Client: How does a binder cope with a largely helical surface where hydrophobic side chains sit among both acidic and basic ones? That is the site on my target, a TetR family transcriptional regulator from Mycobacteriaceae.

Target: MLLELLRIDEARLAAELSRFLDGPHDLPAVLHETVRLVLELESRWGAKLFRDVVGLYFSPTRPEEEQWAQHQTFVLLAAEIERSRHRGELYDDTDCYDGAAFFLVGLYALLTSYRDIGPERESVLRRFVKSTVRSLQPQG

Starting nanobody: QVQLVESGGGLVQVGGSLRLSCVVSGSVVIIVVMGWYRQAPGKRREMVADIYDDGEKFYAGSVKGRFTISRDNAKKTSYLQMNNVKPEDTGVYYCRLFAYRIYWGQGTQVTVSS

Predicted starting complex, target first:
């Protein structure tokens, strides 16, 4: 049940992100949109269910088929990081899968740590995106 | 289950042309990047070309202007048109799919003779 709900809503999130990617964007905009979509998912599920599902991804008993690398959102983010590297916008040795994984894991950890919706959480999330961009871009 | 089937490899004369194809079979919801990599004996596998679902293309400097990557999204197929081939283009060419996981084809040999 929880895994099936995750697959359905993760596919919706990925579809929405893919539509955003069809328009003009840069990497910071992609990261911000991802945060927005994950927050929308958290709101739809409610905080408790969202945390339970996130907990399954970090569980040692998680089915191998549900690894982060198999998520469409992860694939989309990794591909966008790689595209930015190909354009010379990032460090040449950027690992796109590490970049996508670190961002998604960090985002989910922050959402479980800063449970109260409000200005403090929004500020932390903005700083998180800014910090991620700085880690990938030579001048960002 | 996802499989990559490469075709079109073989022997080609210096200055000649060859067209590689890679067909993706199986259920894949999202295919963002399709690409071609190559490996010469004793060397590391290197990127040759990548093509994104919106048509943006990237090439290794050594093949730019001579090779063209394209894709047919309806057929889930990518193509590598190799023109004006050189001896250094000899190697095993691998299709690479950027999907739920990275998938590699089995490779197809390209040998540039004379």

Consultant: It has to cover the nonpolar parts while finding partners for the charges. Every structure and binding outcome here comes from computational prediction, with nothing measured. Numbering runs sequentially along each chain, with no antibody scheme.

In the starting model, the binder's CDR1 lies against target Q72, L76 and A79. CDR2 meets the target's E82, R83, H86 and R87, while CDR3 reaches toward its C96 and Y97. Each mutant is compared with the parent, meaning the best design so far.

Client: Does F98L, in CDR3, improve, impair or maintain binding?

Consultant: It is predicted to improve it. The binder's phenylalanine touches target A78, A79, C96 and Y97. Leucine keeps A79 and Y97, gives up the other two and reaches E82. Elsewhere, binder R96 gains a salt bridge to target E82, and binder R101 a backbone hydrogen bond to Y97. A smaller side chain may let the loop settle closer. F98L is carried forward.

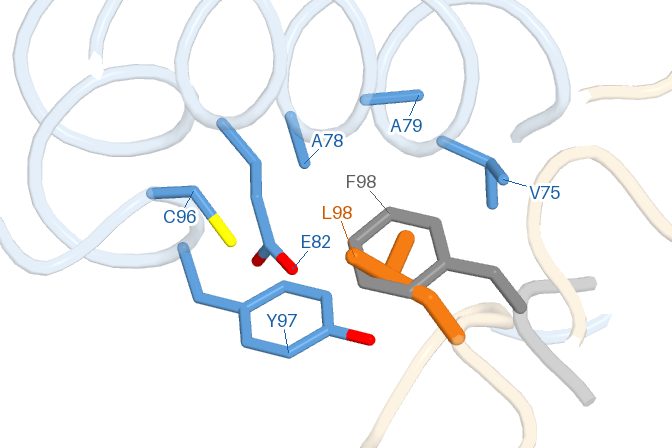
F98L beside target A79, E82 and Y97, with the old side chain gray, the new one orange and target residues blue. Dashes in these pictures mark polar contacts in a single prediction; only those that persist from model to model count as bonds in the text.

Client: Is V32L/D54R/R96F, with one mutation in each CDR, a weaker or stronger partner?

Consultant: Far weaker, the prediction suggests, and no reliable bound arrangement emerges. In the parent, binder V32 rests on target A79, while D54 and R96 form salt bridges with target R83 and E82. The mutant removes both charge partners and puts an arginine where it could repel R83. That is a plausible cause, but the mutations come together, so none can be singled out. The parent stays.

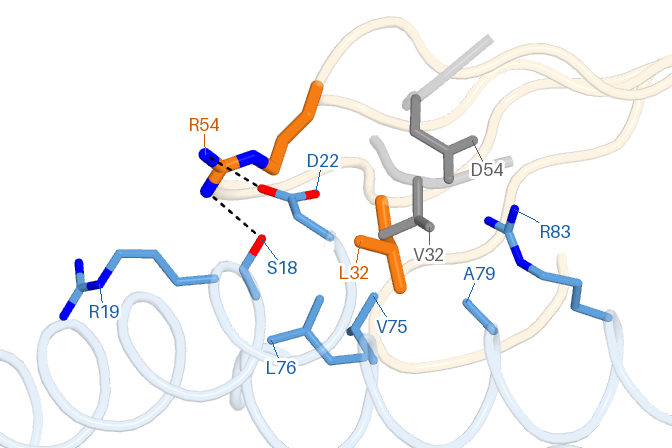
V32L and D54R, with target residues including V75, L76, A79 and R83.

Client: Is E56D, in CDR2, likely to gain or lose affinity?

Consultant: It is predicted to lose a great deal. The binder's glutamate bridges to target R83 and R87, and with aspartate the complex cannot be placed with any certainty. The charge is the same but the side chain is one carbon shorter, so I infer that reach matters here. E56 is kept.

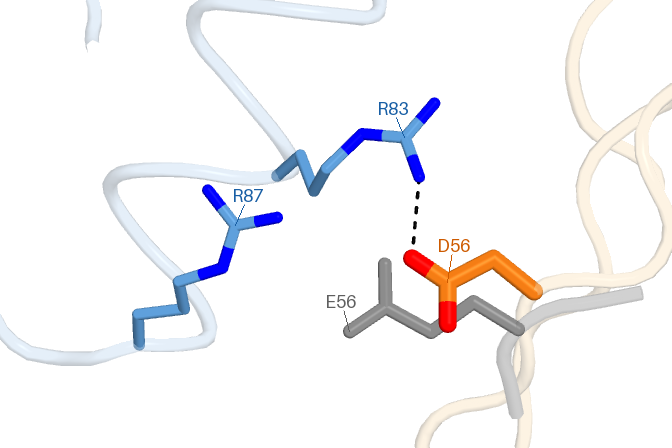
E56D near target R83 and R87.

Client: True or false: relative to the parent, D50Y in CDR2 would favor binding.

Consultant: False; it is predicted to disfavor binding strongly. Binder D50 sits close to the like charge of target E82, but it also hydrogen-bonds to target H86. Tyrosine would remove the repulsion, yet the mutant has no dependable docked structure. The ring may be too bulky, or the bond to H86 too valuable to lose. D50 stays.

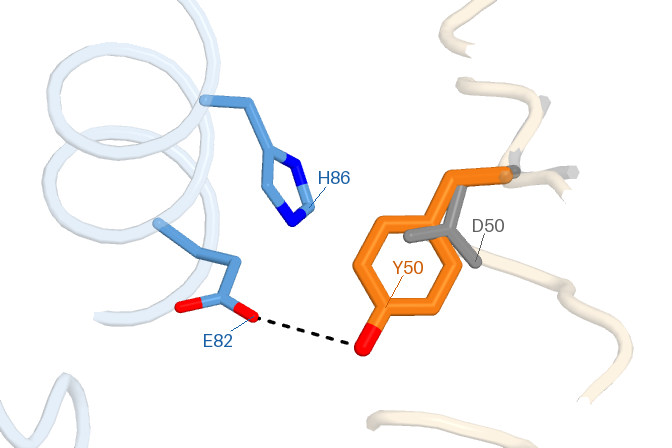
D50Y near target E82 and H86.

Client: What is the expected outcome of E56K?

Consultant: Binding is predicted to be severely impaired, with no trustworthy placement on the target. Lysine is long enough, but it offers a positive charge to target R83 and R87 where the parent has salt bridges. Repulsion probably replaces attraction, and the parent is unchanged.

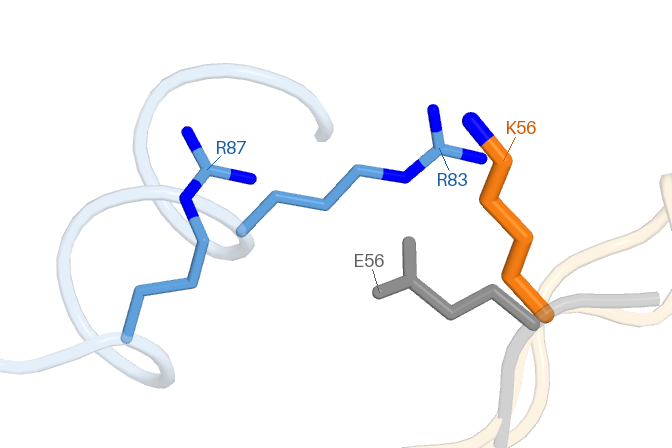
E56K near target R83 and R87.

Client: What is your estimate for I102R, in CDR3?

Consultant: Predicted binding improves. The binder's isoleucine lies against target Y97 and makes a backbone hydrogen bond to it. Arginine preserves both and adds a salt bridge to D95, in a target loop. Its long stem can evidently cover the ring while its charged tip reaches the acid, which likely explains the gain. This mutant becomes the parent.

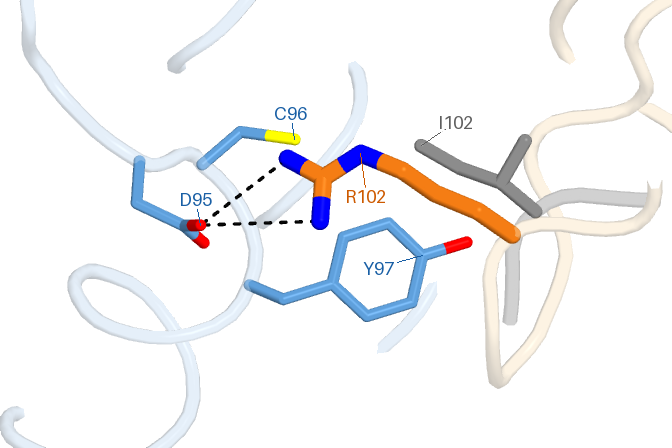
I102R with target D95, C96 and Y97.

Client: Does D54N, in CDR2, make a weaker or stronger partner?

Consultant: A much weaker one, by prediction. Binder D54 forms a salt bridge with target R83, whereas asparagine only grazes that arginine. Binder I30 also loses contact with target Q72. The two side chains are nearly the same size, so the missing negative charge is the likely cause. D54 is retained.

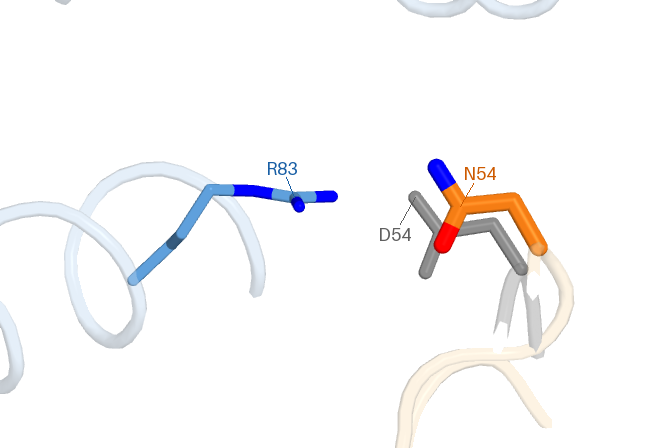
D54N beside target R83.

Client: Should I expect E56Y to gain or lose affinity?

Consultant: Expect a loss, though a milder one than is predicted for aspartate or lysine. Tyrosine leans on target R83, but the salt bridges to R83 and R87 are gone. Its neighbors shift too: binder Y52 loses its hydrogen bond to the backbone of target A79, F58 leaves R83 and M47 leaves H86. New contacts from binder Y52 to H86 and L98 to A78 apparently fail to compensate. A ring against arginine seems only a partial substitute for an acid of the right length, so E56 stays.

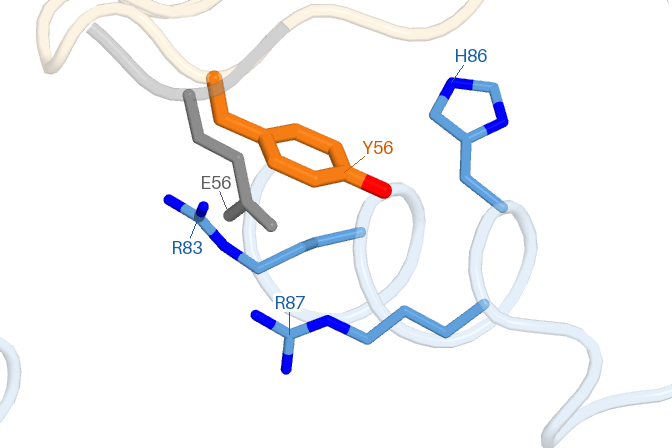
E56Y with target R83, H86 and R87.

Client: True or false: R102L would favor binding.

Consultant: False; the predicted loss is large. Leucine still touches target Y97, but gives up both the salt bridge to D95 and the backbone hydrogen bond. In CDR1, binder V29 and I30 also come away from target Q72 and V75. Both leucine and isoleucine fall short of arginine, suggesting that hydrophobic contact alone underuses this position. R102 remains.

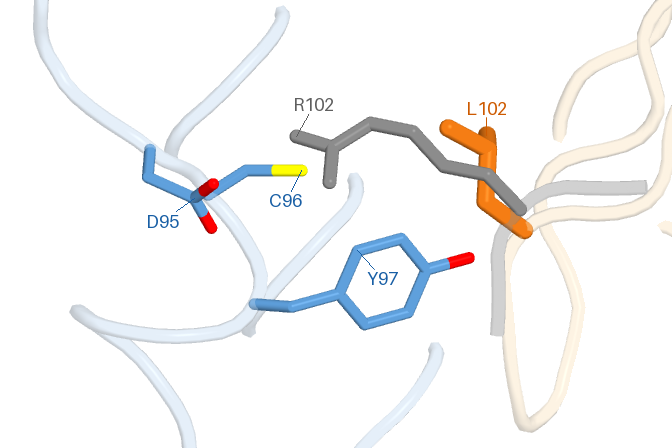
R102L with target D95, C96 and Y97.

Client: How is Y52F, in CDR2, expected to compare with the parent?

Consultant: Its predicted binding is better. The binder's tyrosine contacts target A79 and R83 and hydrogen-bonds to their backbone. Phenylalanine cannot make those bonds, but its ring touches A79, E82, R83 and H86. Binder D50 and E56 also nestle against H86 and R83, respectively. Against that, binder I30 leaves target L76, M47 leaves H86, and R96 loses its salt bridge to E82. Without the hydroxyl, the ring may be free to seat more fully along the helix. Y52F is carried forward.

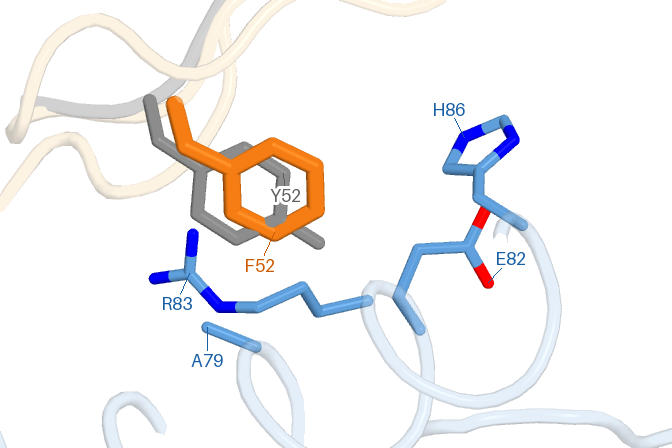
Y52F with target A79, E82, R83 and H86.

Client: Would you estimate that I30N/V32Q/D53R improves, impairs or maintains binding?

Consultant: The prediction is an improvement. In CDR1, binder I30 touches target Q72 and V75, while asparagine keeps only V75. Glutamine at binder position 32 meets V75 and A79 just as valine does, and binder V29 loses Q72. Position 53, in CDR2, has no consistent target contact as either residue. These contacts don't explain the gain, and no single mutation can take the credit. All three enter the parent.

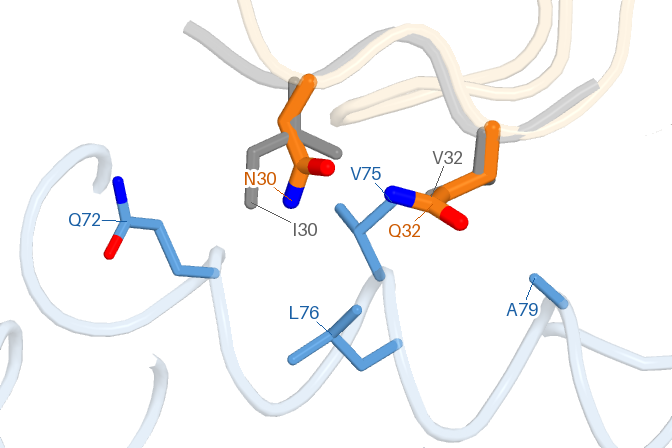
V32Q and I30N with target Q72, V75, L76 and A79.

Client: Is the V29I mutant, in CDR1, weaker or stronger?

Consultant: Apparently neither, going by the prediction. Binder V29 has no lasting contact in this parent, and the larger isoleucine reaches target W68. That touch at the rim seems to add little, so V29 stays.

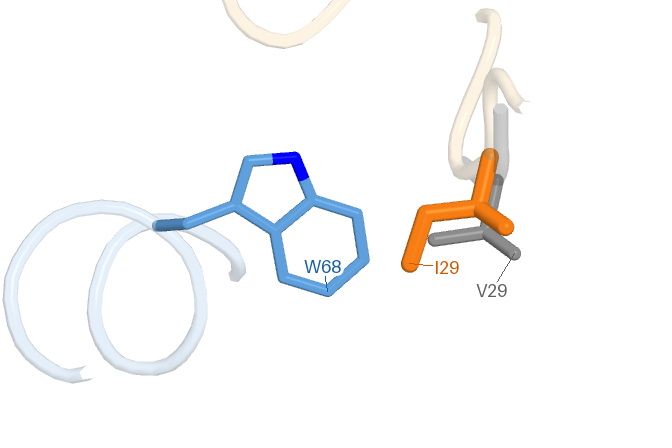
V29I near target W68.

Client: Is A99Q, in CDR3, likely to gain or lose affinity?

Consultant: Predicted affinity holds about level. Alanine and glutamine make the same backbone hydrogen bond to target Y97, which may be why the side chain matters little. Binder L98 picks up target C96 and binder Y100 picks up V75, while N30 loses V75. The parent keeps A99.

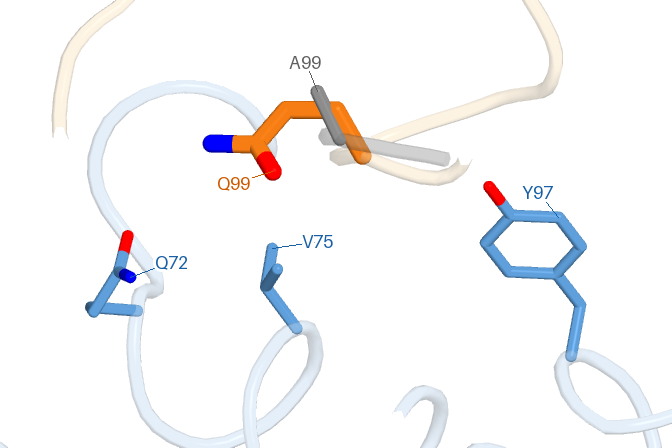
A99Q with target Q72, V75 and Y97.

Client: True or false: L98E would favor binding.

Consultant: False; predicted binding is essentially unaffected. Like leucine, the binder's glutamate lies against target E82 and Y97, although it brings a like charge close to E82, and binder N30 loses V75. Since leucine beats phenylalanine and glutamate matches leucine, moderate size may matter more here than hydrophobicity. L98 is kept.

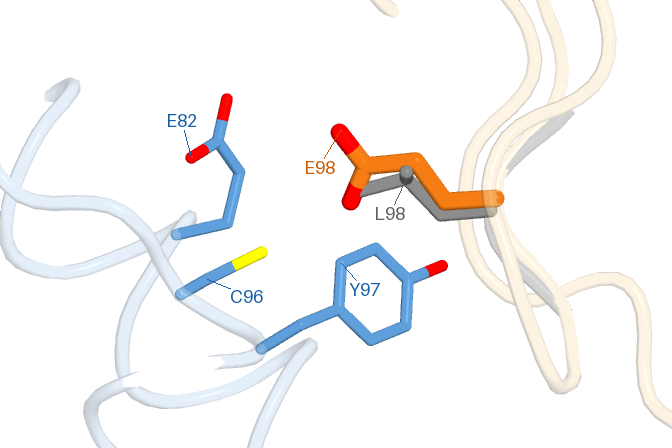
L98E with target E82, C96 and Y97.

Client: What outcome do you expect for Y103F, at the end of CDR3?

Consultant: Predicted binding is comparable to the parent's. Neither ring holds a regular contact with the target, so removing the binder's hydroxyl probably changes little at the interface. Y103 stays.

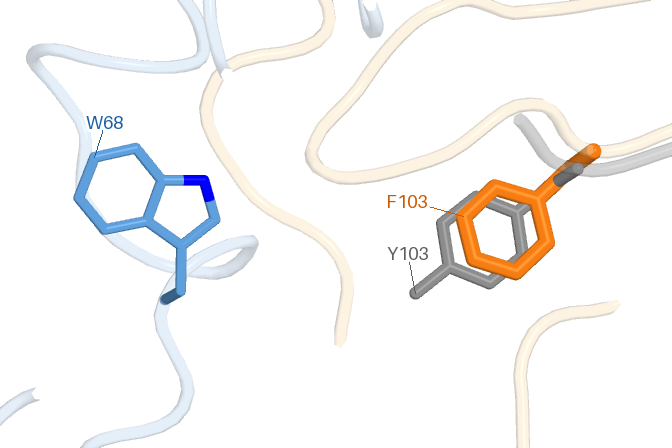
Y103F with target W68.

Client: Which design is best overall?

Consultant: The one carrying I30N/V32Q/Y52F/D53R/F98L/I102R. It is predicted to bind far better than the starting nanobody, and its interface is modelled with confidence.

Final design: QVQLVESGGGLVQVGGSLRLSCVVSGSVVNIQVMGWYRQAPGKRREMVADIFRDGEKFYAGSVKGRFTISRDNAKKTSYLQMNNVKPEDTGVYYCRLLAYRRYWGQGTQVTVSS

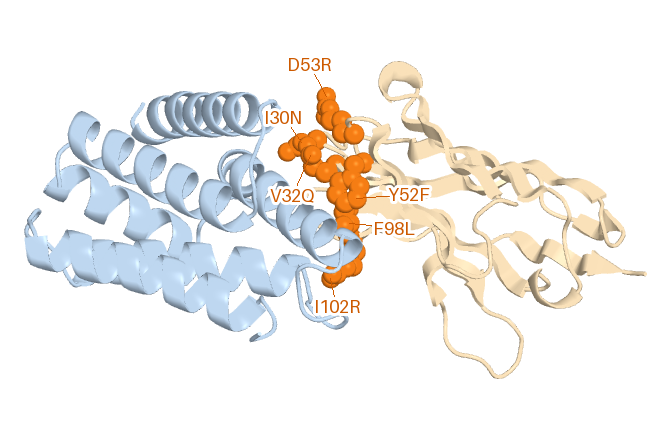
The whole final complex, with the target pale blue, the binder pale orange and side chains that differ from the start as orange spheres.

Client: So what does this target want from a binder?

Consultant: The predictions favor acids in CDR2 facing the target's arginines: aspartate at binder position 54 for R83, and the longer glutamate at 56 for R83 and R87. Beside them, phenylalanine at 52 is preferred to tyrosine, F58 covers target R83, H86 and R87, and D50 hydrogen-bonds to H86.

In CDR3, they favor a medium-sized side chain at binder position 98, backbone hydrogen bonds from 99 and 101 to target Y97, and arginine at 102 to pair with target D95. CDR1 can meet target V75 and A79 with polar side chains at 30 and 32, though these are only tested alongside D53R. The mutations tried at 29, 99 and 103 make little difference.

The predictions argue against neutralizing the binder's D54, shortening E56 or removing or reversing its charge, putting tyrosine at 50, and trading R102 for a purely hydrophobic side chain.